Client: Which surface does this nanobody cover on its target, a DUF222 domain-containing protein from Mycobacteriaceae?

The target sequence is MSSNKKQVIAALDAAEASYRQLAALPLEALTRPEKTELLKRLGEIDKKMVALDRRLIGQLITQDDPAMFGWTSWADVLSRRLRISPGEAQKRIAEAMSA

The starting nanobody is DVQLVESGGGLVQPGGSLRLSCAASESIASIDLMAWYRQGPGEQRELVAVIFDDGTAFYADSVKGRFTISRDNAKNMVYLLMSNLRPEDTAVYYCNRSRRGPWGQGTQVTVSS

A model of the two together, with the target as the first chain:
Amino acid sequence: MSSNKKQVIAALDAAEASYRQLAALPLEALTRPEKTELLKRLGEIDKKMVALDRRLIGQLITQDDPAMFGWTSWADVLSRRLRISPGEAQKRIAEAMSA
Amino acid sequence: DVQLVESGGGLVQPGGSLRLSCAASESIASIDLMAWYRQGPGEQRELVAVIFDDGTAFYADSVKGRFTISRDNAKNMVYLLMSNLRPEDTAVYYCNRSRRGPWGQGTQVTVSS
């Protein structure tokens, strides 16, 4: 088992734990400026997650074949695995190719 | 590995049209996507258009409405119809699957008055 795989899984677990901690806080008690700042920070995190997503998609479509996942197209692989429409999958693939 | 040979480039005046061709060495019917890229002088290679096996196409913002990508699986060909060409479209144009090497020699498009 790759030590890199263990590190990736641990990082994902930590991110999920951080989400659960944040979601459990009494966010309704924040002031309007504090809520606005939280929305800004969440948006920045979302952008970073999208960039990571595009990088991973780009690596998959460049280095592997959809047949390794049992499908004839990357759109089908991503649609099934991520539970998104085939059109959204195609859009993400095209964005990954632009990077 | 599928070998891809680009052709159809040339010198054209602004506002003109060209059709680029990409000939594949084997059947493209089973290939889920094909793309055109371009590289201008001193620039990085950039995606121009991509076409999926179902015919769905996506375009870079700089070429939307002027370029059309198509594929003819029976002839093992991918095309790029370029209309209303601008000097900024001057580049070597390449056909590829998904940035998968090796790259072909490309075909030069020069838009100049």
């Amino acid at each position: 088992m790759s030590s890199n795989k263990k590190q990736v899984i641990a990082a994902l677990d930590a991110a999920e734990a951080s989400y659960r901690q944040l979601a459990a806080l009494p966010l309704e008690a924040l002031t309007r400026p504090e809520k606005t700042e939280l929305l800004k920070r969440l948006g920045e995190i979302d952008k970073k997650m999208v960039a990571l997503d595009r990088r991973l998609i780009g690596q998959l479509i460049t280095q592997d074949d959809p047949a390794m996942f049992g499908w004839t197209s990357w759109a089908d692989v991503l649609s099934r695995r991520l539970r998104i429409s085939p059109g959204e999958a195609q859009k993400r693939i095209a964005e990954a190719m632009s990077a | 590995d599928v070998q891809l040979v680009e052709s159809g480039g040339g010198l054209v005046q602004p506002g003109g049209s060209l059709r680029l061709s990409c000939a594949a060495s084997e059947s493209i019917a089973s290939i889920d996507l094909m793309a055109w890229y371009r590289q201008g002088p001193g620039e990085q290679r950039e995606l121009v258009a991509v076409i999926f096996d179902d015919g769905t196409a996506f375009y870079a913002d700089s070429v939307k409405g002027r370029f059309t990508i198509s594929r003819d699986n029976a002839k093992n060909m991918v095309y790029l119809l370029m209309s209303n060409l601008r000097p900024e479209d001057t580049a070597v144009y390449y056909c590829n699957r998904s940035r998968r090497g090796p790259w072909g020699q490309g075909t030069q498009v020069t838009v100049s008055s």

Consultant: A mostly helical patch, running across target Gly58 to Pro66, Thr72 to Trp74, and Gln90 to Ser98. Numbering is sequential along each chain rather than by an antibody scheme, and every mutation is in the binder. Structures and outcomes alike are computed by a prediction model, with nothing measured in a lab.

Client: What happens with Ala35Ser and Phe58Lys?

Consultant: The design underperforms badly in silico, with no reliable pose. Binder Ala35 in CDR1 grazes target Met97, while Phe58 in CDR2 rests on target Gln90, Lys91 and Ala94. Lysine gives up the ring and may repel that Lys91, though the serine could also contribute.

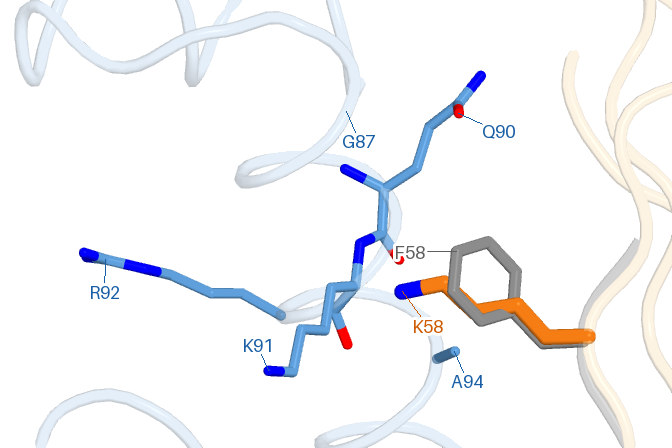
Phe58Lys overlaid on the earlier pose near target Gln90, Lys91 and Ala94, with the old side chain gray, the new orange and the target blue. The close-ups each come from a single predicted structure, whose polar contacts are dashed; only those that persist from model to model count as bonds in the text.

Client: And Asp54Leu with Arg97Lys?

Consultant: It is inferior by the score. Leucine cannot make the hydrogen bond from binder Asp54 to target Gln90, and lysine lacks the faint touch of CDR3's Arg97 on target Met97. Binder Ser98 and Arg100 also lose hydrogen bonds to the target backbone, although Arg99 settles against Met97. Either mutation could be responsible.

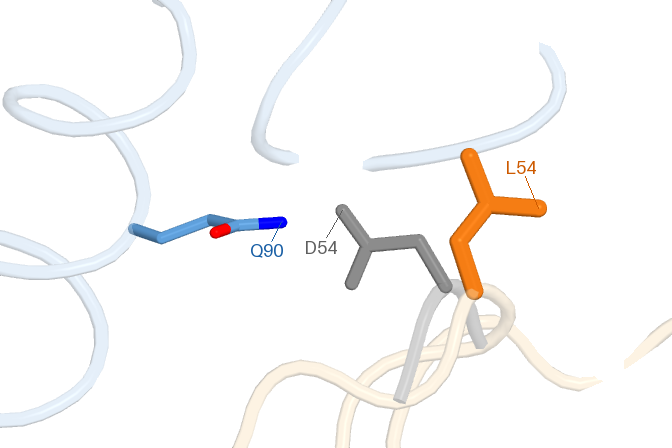
Asp54Leu beside target Gln90.

Client: What about Phe52Met and Arg100Gln?

Consultant: The model finds this far less likely to bind and cannot place it confidently. Binder Phe52 in CDR2 lies against target Gln90 and Ile93, and Arg100 in CDR3 meets target Thr62 and the Asp64 backbone. Losing a flat ring, a long charged arm, or both may explain it.

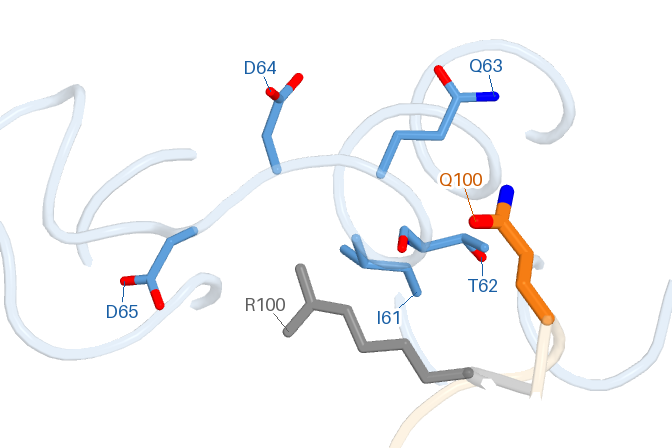
Arg100Gln overlaid on the earlier pose near target Thr62, Asp64 and Asp65.

Client: Phe52Leu together with Asp54Lys?

Consultant: That is predicted to be severely damaging, leaving no dependable pose. Both original residues touch target Gln90, so the pair probably disturbs packing and hydrogen bonding at the same spot.

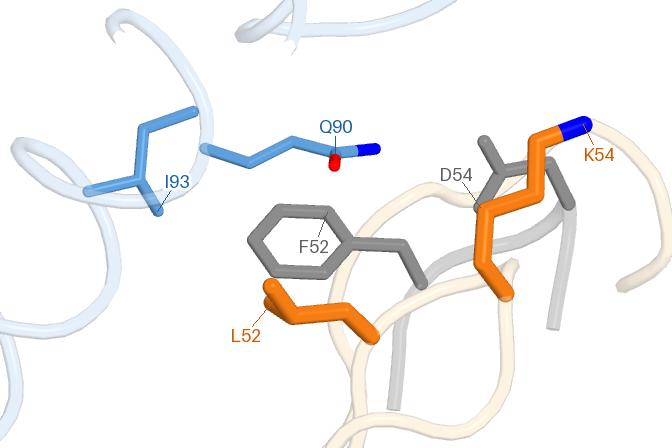
Phe52Leu and Asp54Lys near target Gln90 and Ile93.

Client: How do Leu33Trp and Phe52Tyr fare?

Consultant: Expect a much weaker binder, with no trustworthy placement. Binder Leu33 in CDR1 sits against target Met97, where tryptophan may be too bulky. Tyrosine keeps the ring at 52 but adds a hydroxyl that may fit poorly near target Ile93.

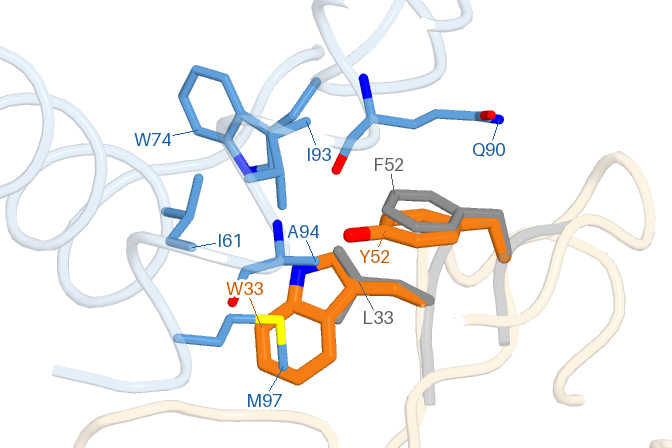
Leu33Trp and Phe52Tyr overlaid on the earlier pose near target Trp74, Ile93 and Met97.

Client: Suppose we combine Phe52Met, Phe58Met and Arg99Tyr?

Consultant: The result is far inferior by the score, and its pose is uncertain. Both CDR2 rings go from the target's Gln90 helix, along with the arginine that hydrogen-bonds to the target Met97 backbone. Flexible methionines may be poor substitutes for rings, but the effects cannot be separated.

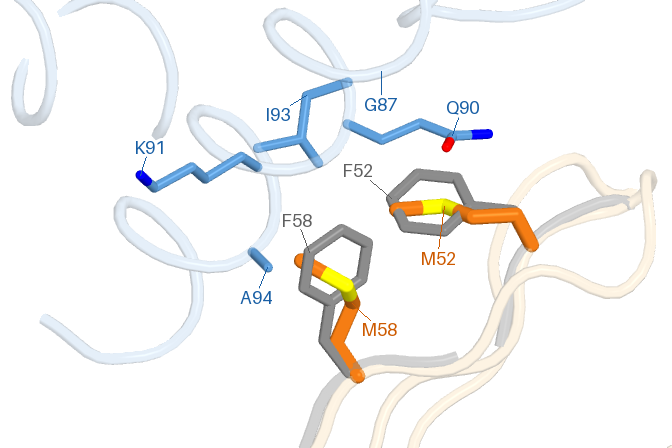
Phe58Met and Phe52Met overlaid on the earlier pose near target Gln90, Ile93 and Ala94.

Client: What does Leu33Ile do alone?

Consultant: It outperforms the start in silico and becomes the running best. Isoleucine keeps the contact with target Met97 and also reaches target Trp74. The two side chains are the same size, so branching nearer the backbone presumably suits this hydrophobic spot.

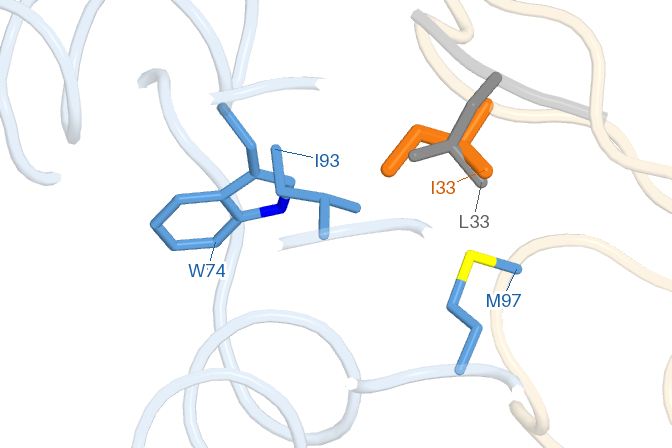
Leu33Ile among target Trp74, Ile93 and Met97.

Client: And Arg99Met on that background?

Consultant: It is predicted to be tolerated, with no clear gain, so it is not kept. In the running best, Arg99 only brushes the target, whereas methionine nestles against target Gly58 and Met97. However, binder Ser98 loses its hold on target Ile61 and Thr62, which may cancel the benefit.

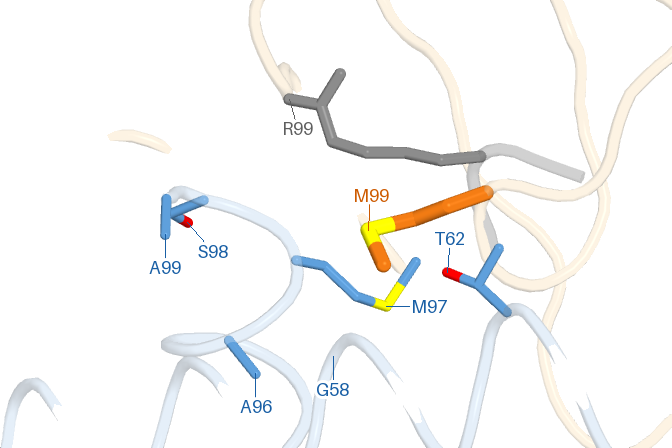
Arg99Met near target Gly58, Thr62 and Met97.

Client: What about Phe58Met with Arg100His?

Consultant: By the model, binding becomes much less likely, and no convincing pose emerges. Besides meeting target Thr62 and Asp64, binder Arg100 now forms a salt bridge with target Asp65, which a shorter, mostly neutral histidine would struggle to keep. Removing the ring at 58 may matter too.

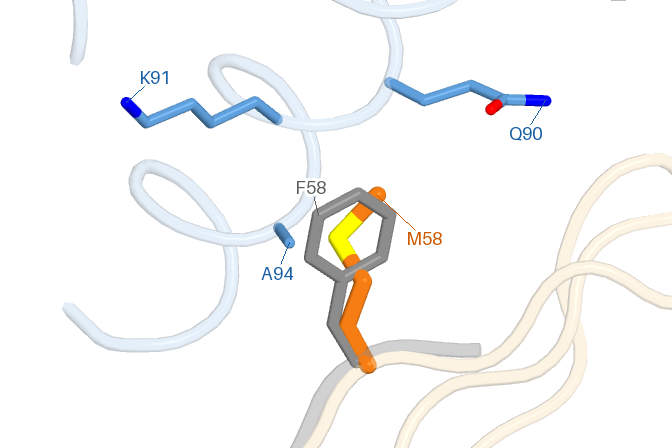
Phe58Met overlaid on the earlier pose near target Gln90, Lys91 and Ala94.

Client: How does Asp54Ser compare?

Consultant: It is level with the running best by the score, and is not adopted. Serine's hydroxyl preserves the hydrogen bond to target Gln90, suggesting that a small polar partner suffices without a negative charge.

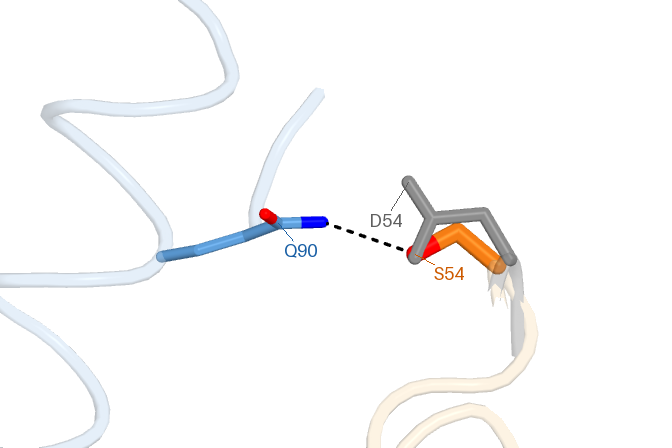
Asp54Ser beside target Gln90.

Client: And Val50Met, Phe52Gln and Phe58Val together?

Consultant: They are predicted to be heavily damaging, and the model settles on no firm pose. Binder Val50 fits against target Ala94 and Met97, where methionine might crowd it. The other two mutations strip CDR2 of its aromatic cover over the same helix.

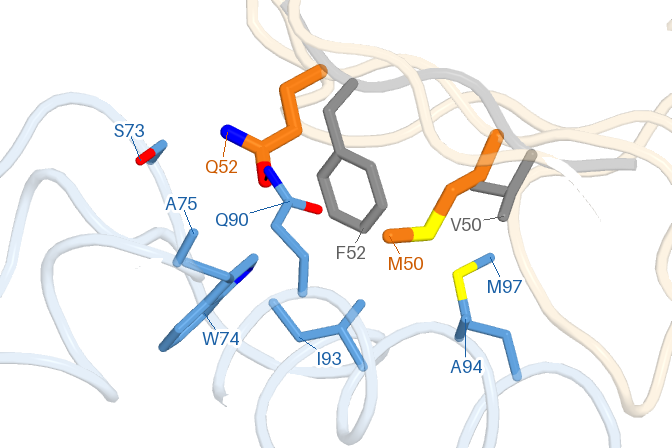
Val50Met and Phe52Gln near target Gln90, Ile93, Ala94 and Met97.

Client: What about Phe58Asn by itself?

Consultant: A weaker binder is expected. Asparagine still touches target Ala94 but loses Gln90 and Lys91, and binder Val50 slips off Ala94. A small polar group seems a poor replacement for a broad ring here.

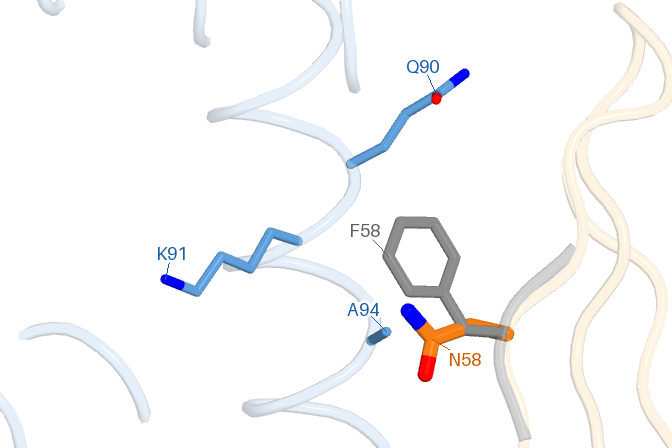
Phe58Asn near target Gln90, Lys91 and Ala94.

Client: And Met34Leu with Phe58Trp?

Consultant: This design is superior by the score, and both mutations join Ile33 in the running best. Binder position 34 makes no lasting target contact before or after. Tryptophan rests only on target Ala94, which binder Val50 leaves, while binder Ser98 gains target Met97. Since asparagine had the same partner, contacts alone don't explain the gain. The larger ring may cover the helix better, or Leu34 may help internally.

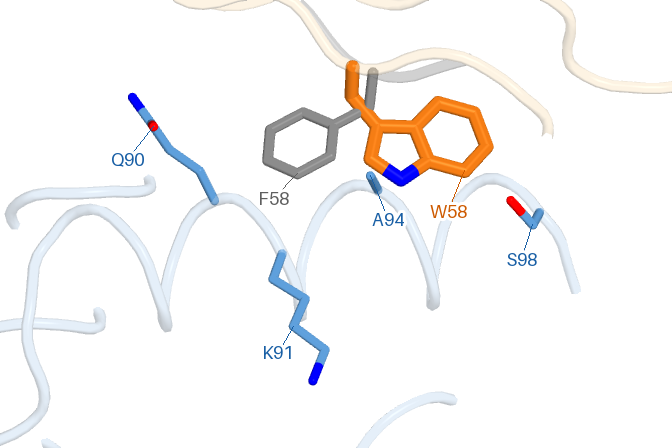
Phe58Trp near target Gln90, Lys91, Ala94 and Ser98.

Client: What comes of Thr56Ile, Ala57Pro and Arg99Met?

Consultant: They underperform the running best by a wide margin in silico. Ile56 lies against target Gln90 as threonine does, and position 57 stays off the target. Met99 reaches target Gly58, Ile61 and Met97, while binder Ser98 loses Ile61 and Met97. Arg99Met alone was neutral earlier, so I suspect the CDR2 pair, perhaps through proline straining the backbone.

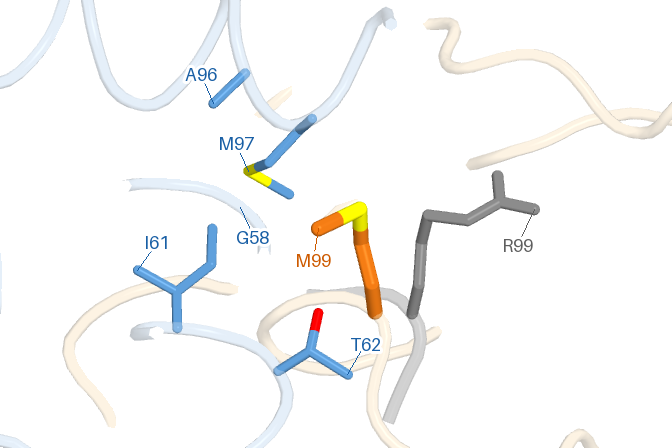
Arg99Met near target Gly58, Ile61 and Met97.

Client: How about Arg97Glu?

Consultant: The model rates it less likely to bind. The slight contact with target Met97 disappears, and binder Ser98 loses its hydrogen bond to target Ile61, although binder Arg99 gains one to the target Ala99 backbone. The Ile61 bond also vanished in the Arg97Lys design, so arginine may help shape CDR3.

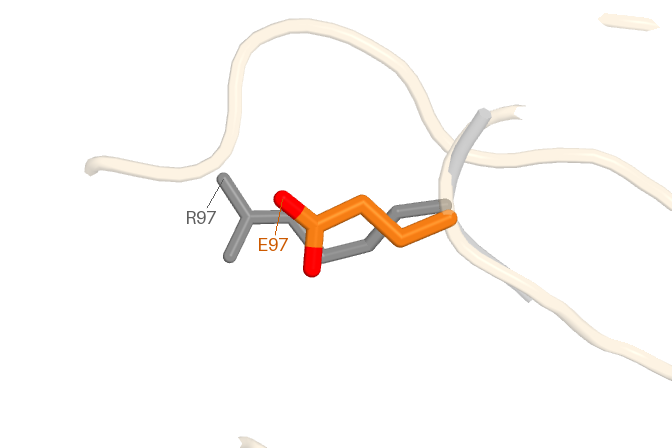
Arg97Glu, with no target residue near enough to draw.

Client: And Ala35Val?

Consultant: It is expected to be a weaker binder. Valine presses more fully on target Met97, and binder Tyr37 gains a hydrogen bond to that residue's backbone. Yet binder Val50 loses Met97 and binder Ser98 loses target Ile61, suggesting that the added bulk displaces other contacts.

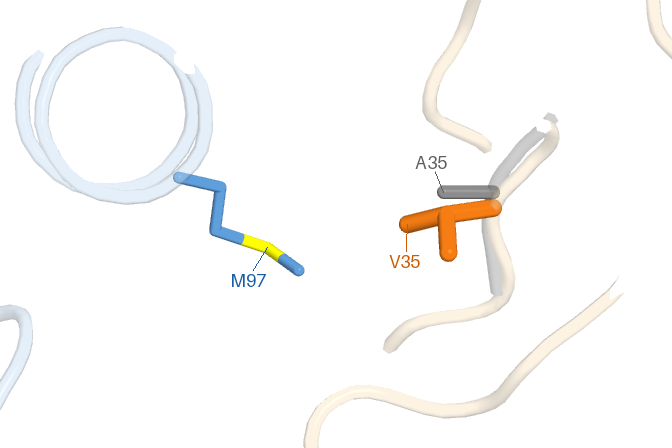
Ala35Val beside target Met97.

Client: What does Ser98Asn do?

Consultant: It matches the running best in silico and is not carried forward. Asparagine retains serine's hydrogen bond to the target Ile61 backbone and its packing on Ile61 and Met97. Its own backbone adds a bond to target Thr62, with no evident benefit.

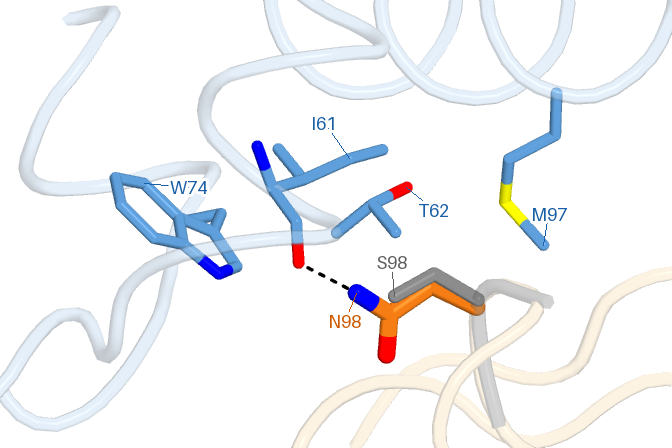
Ser98Asn among target Ile61, Thr62, Trp74 and Met97.

Client: And Thr56Lys?

Consultant: The mutation is predicted to be tolerated, leaving the running best as it is. Lysine only skims target Gln90, where threonine sits more snugly, so that contact probably contributes little.

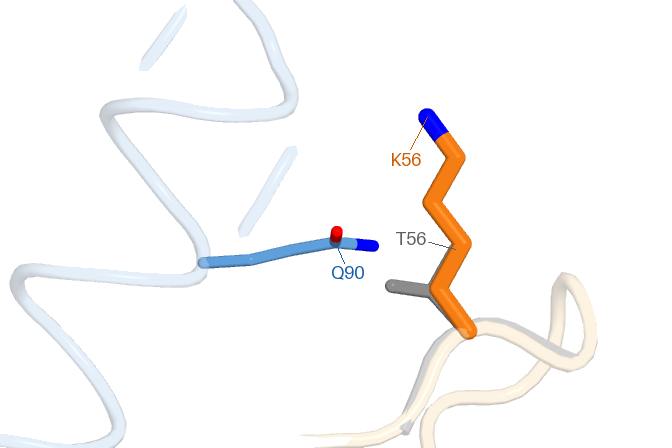
Thr56Lys beside target Gln90.

Client: What about Ser98Asn, Arg99Met and Gly101Ser together?

Consultant: The combination is predicted to be advantageous and becomes the running best. Met99 replaces arginine's glancing contacts with packing on target Gly58, Ile61 and Met97. Asn98 gives up serine's hydrogen bond and just grazes target Ile61, Thr62 and Trp74, while position 101 stays clear of the target. Binder Ile33 gains target Ile61, and Arg100 gains a hydrogen bond to the target Thr62 backbone. The first two mutations were neutral separately and the third is untested alone, so CDR3 may be resettling as a whole.

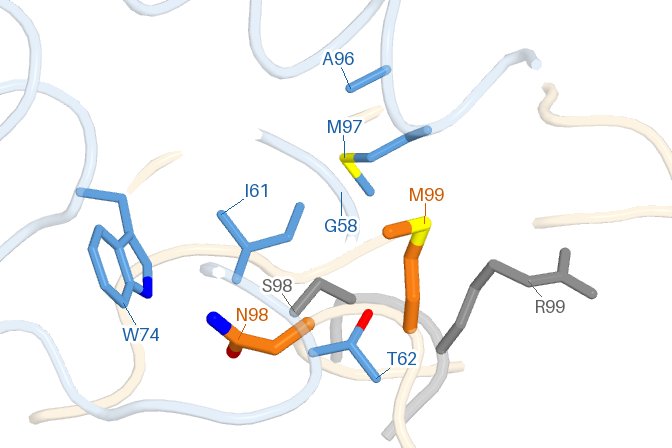
Arg99Met and Ser98Asn near target Gly58, Ile61, Thr62, Trp74 and Met97.

Client: Which design is best overall?

Consultant: That last one, carrying Leu33Ile, Met34Leu, Phe58Trp, Ser98Asn, Arg99Met and Gly101Ser. It is far superior to the start by the score, with a confidently modelled interface.

Its sequence is DVQLVESGGGLVQPGGSLRLSCAASESIASIDILAWYRQGPGEQRELVAVIFDDGTAWYADSVKGRFTISRDNAKNMVYLLMSNLRPEDTAVYYCNRNMRSPWGQGTQVTVSS

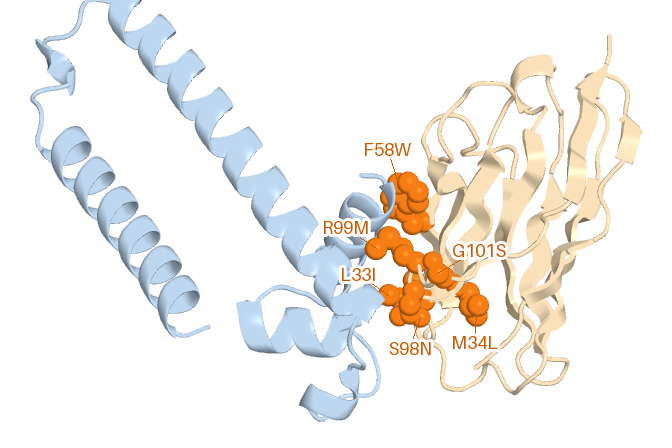
The final complex, with the target pale blue, the binder pale orange and the mutated side chains as orange spheres.

Client: So what does this target want from a binder?

Consultant: The predictions favor hydrophobic cover over target Ile61, Trp74 and Met97, supplied by binder Ile33, Leu47 and Val50, plus Met99 when accompanied by Asn98 and Ser101. Along the target's Gln90 to Ala94 stretch, they favor a large aromatic at binder 58, phenylalanine at 52 and a small hydrogen-bonding residue at 54, while 56 accepts lysine as well as threonine. At the edges, binder Asp32 bonds to the target Trp74 backbone, and Arg100 to the Thr62 and Asp64 backbone.

They argue against added bulk at binder 35, a negative charge at 97 and a small polar group at 58. Replacing Phe52 or Arg100, or putting proline at 57, also looks risky, though those changes appear only alongside other mutations.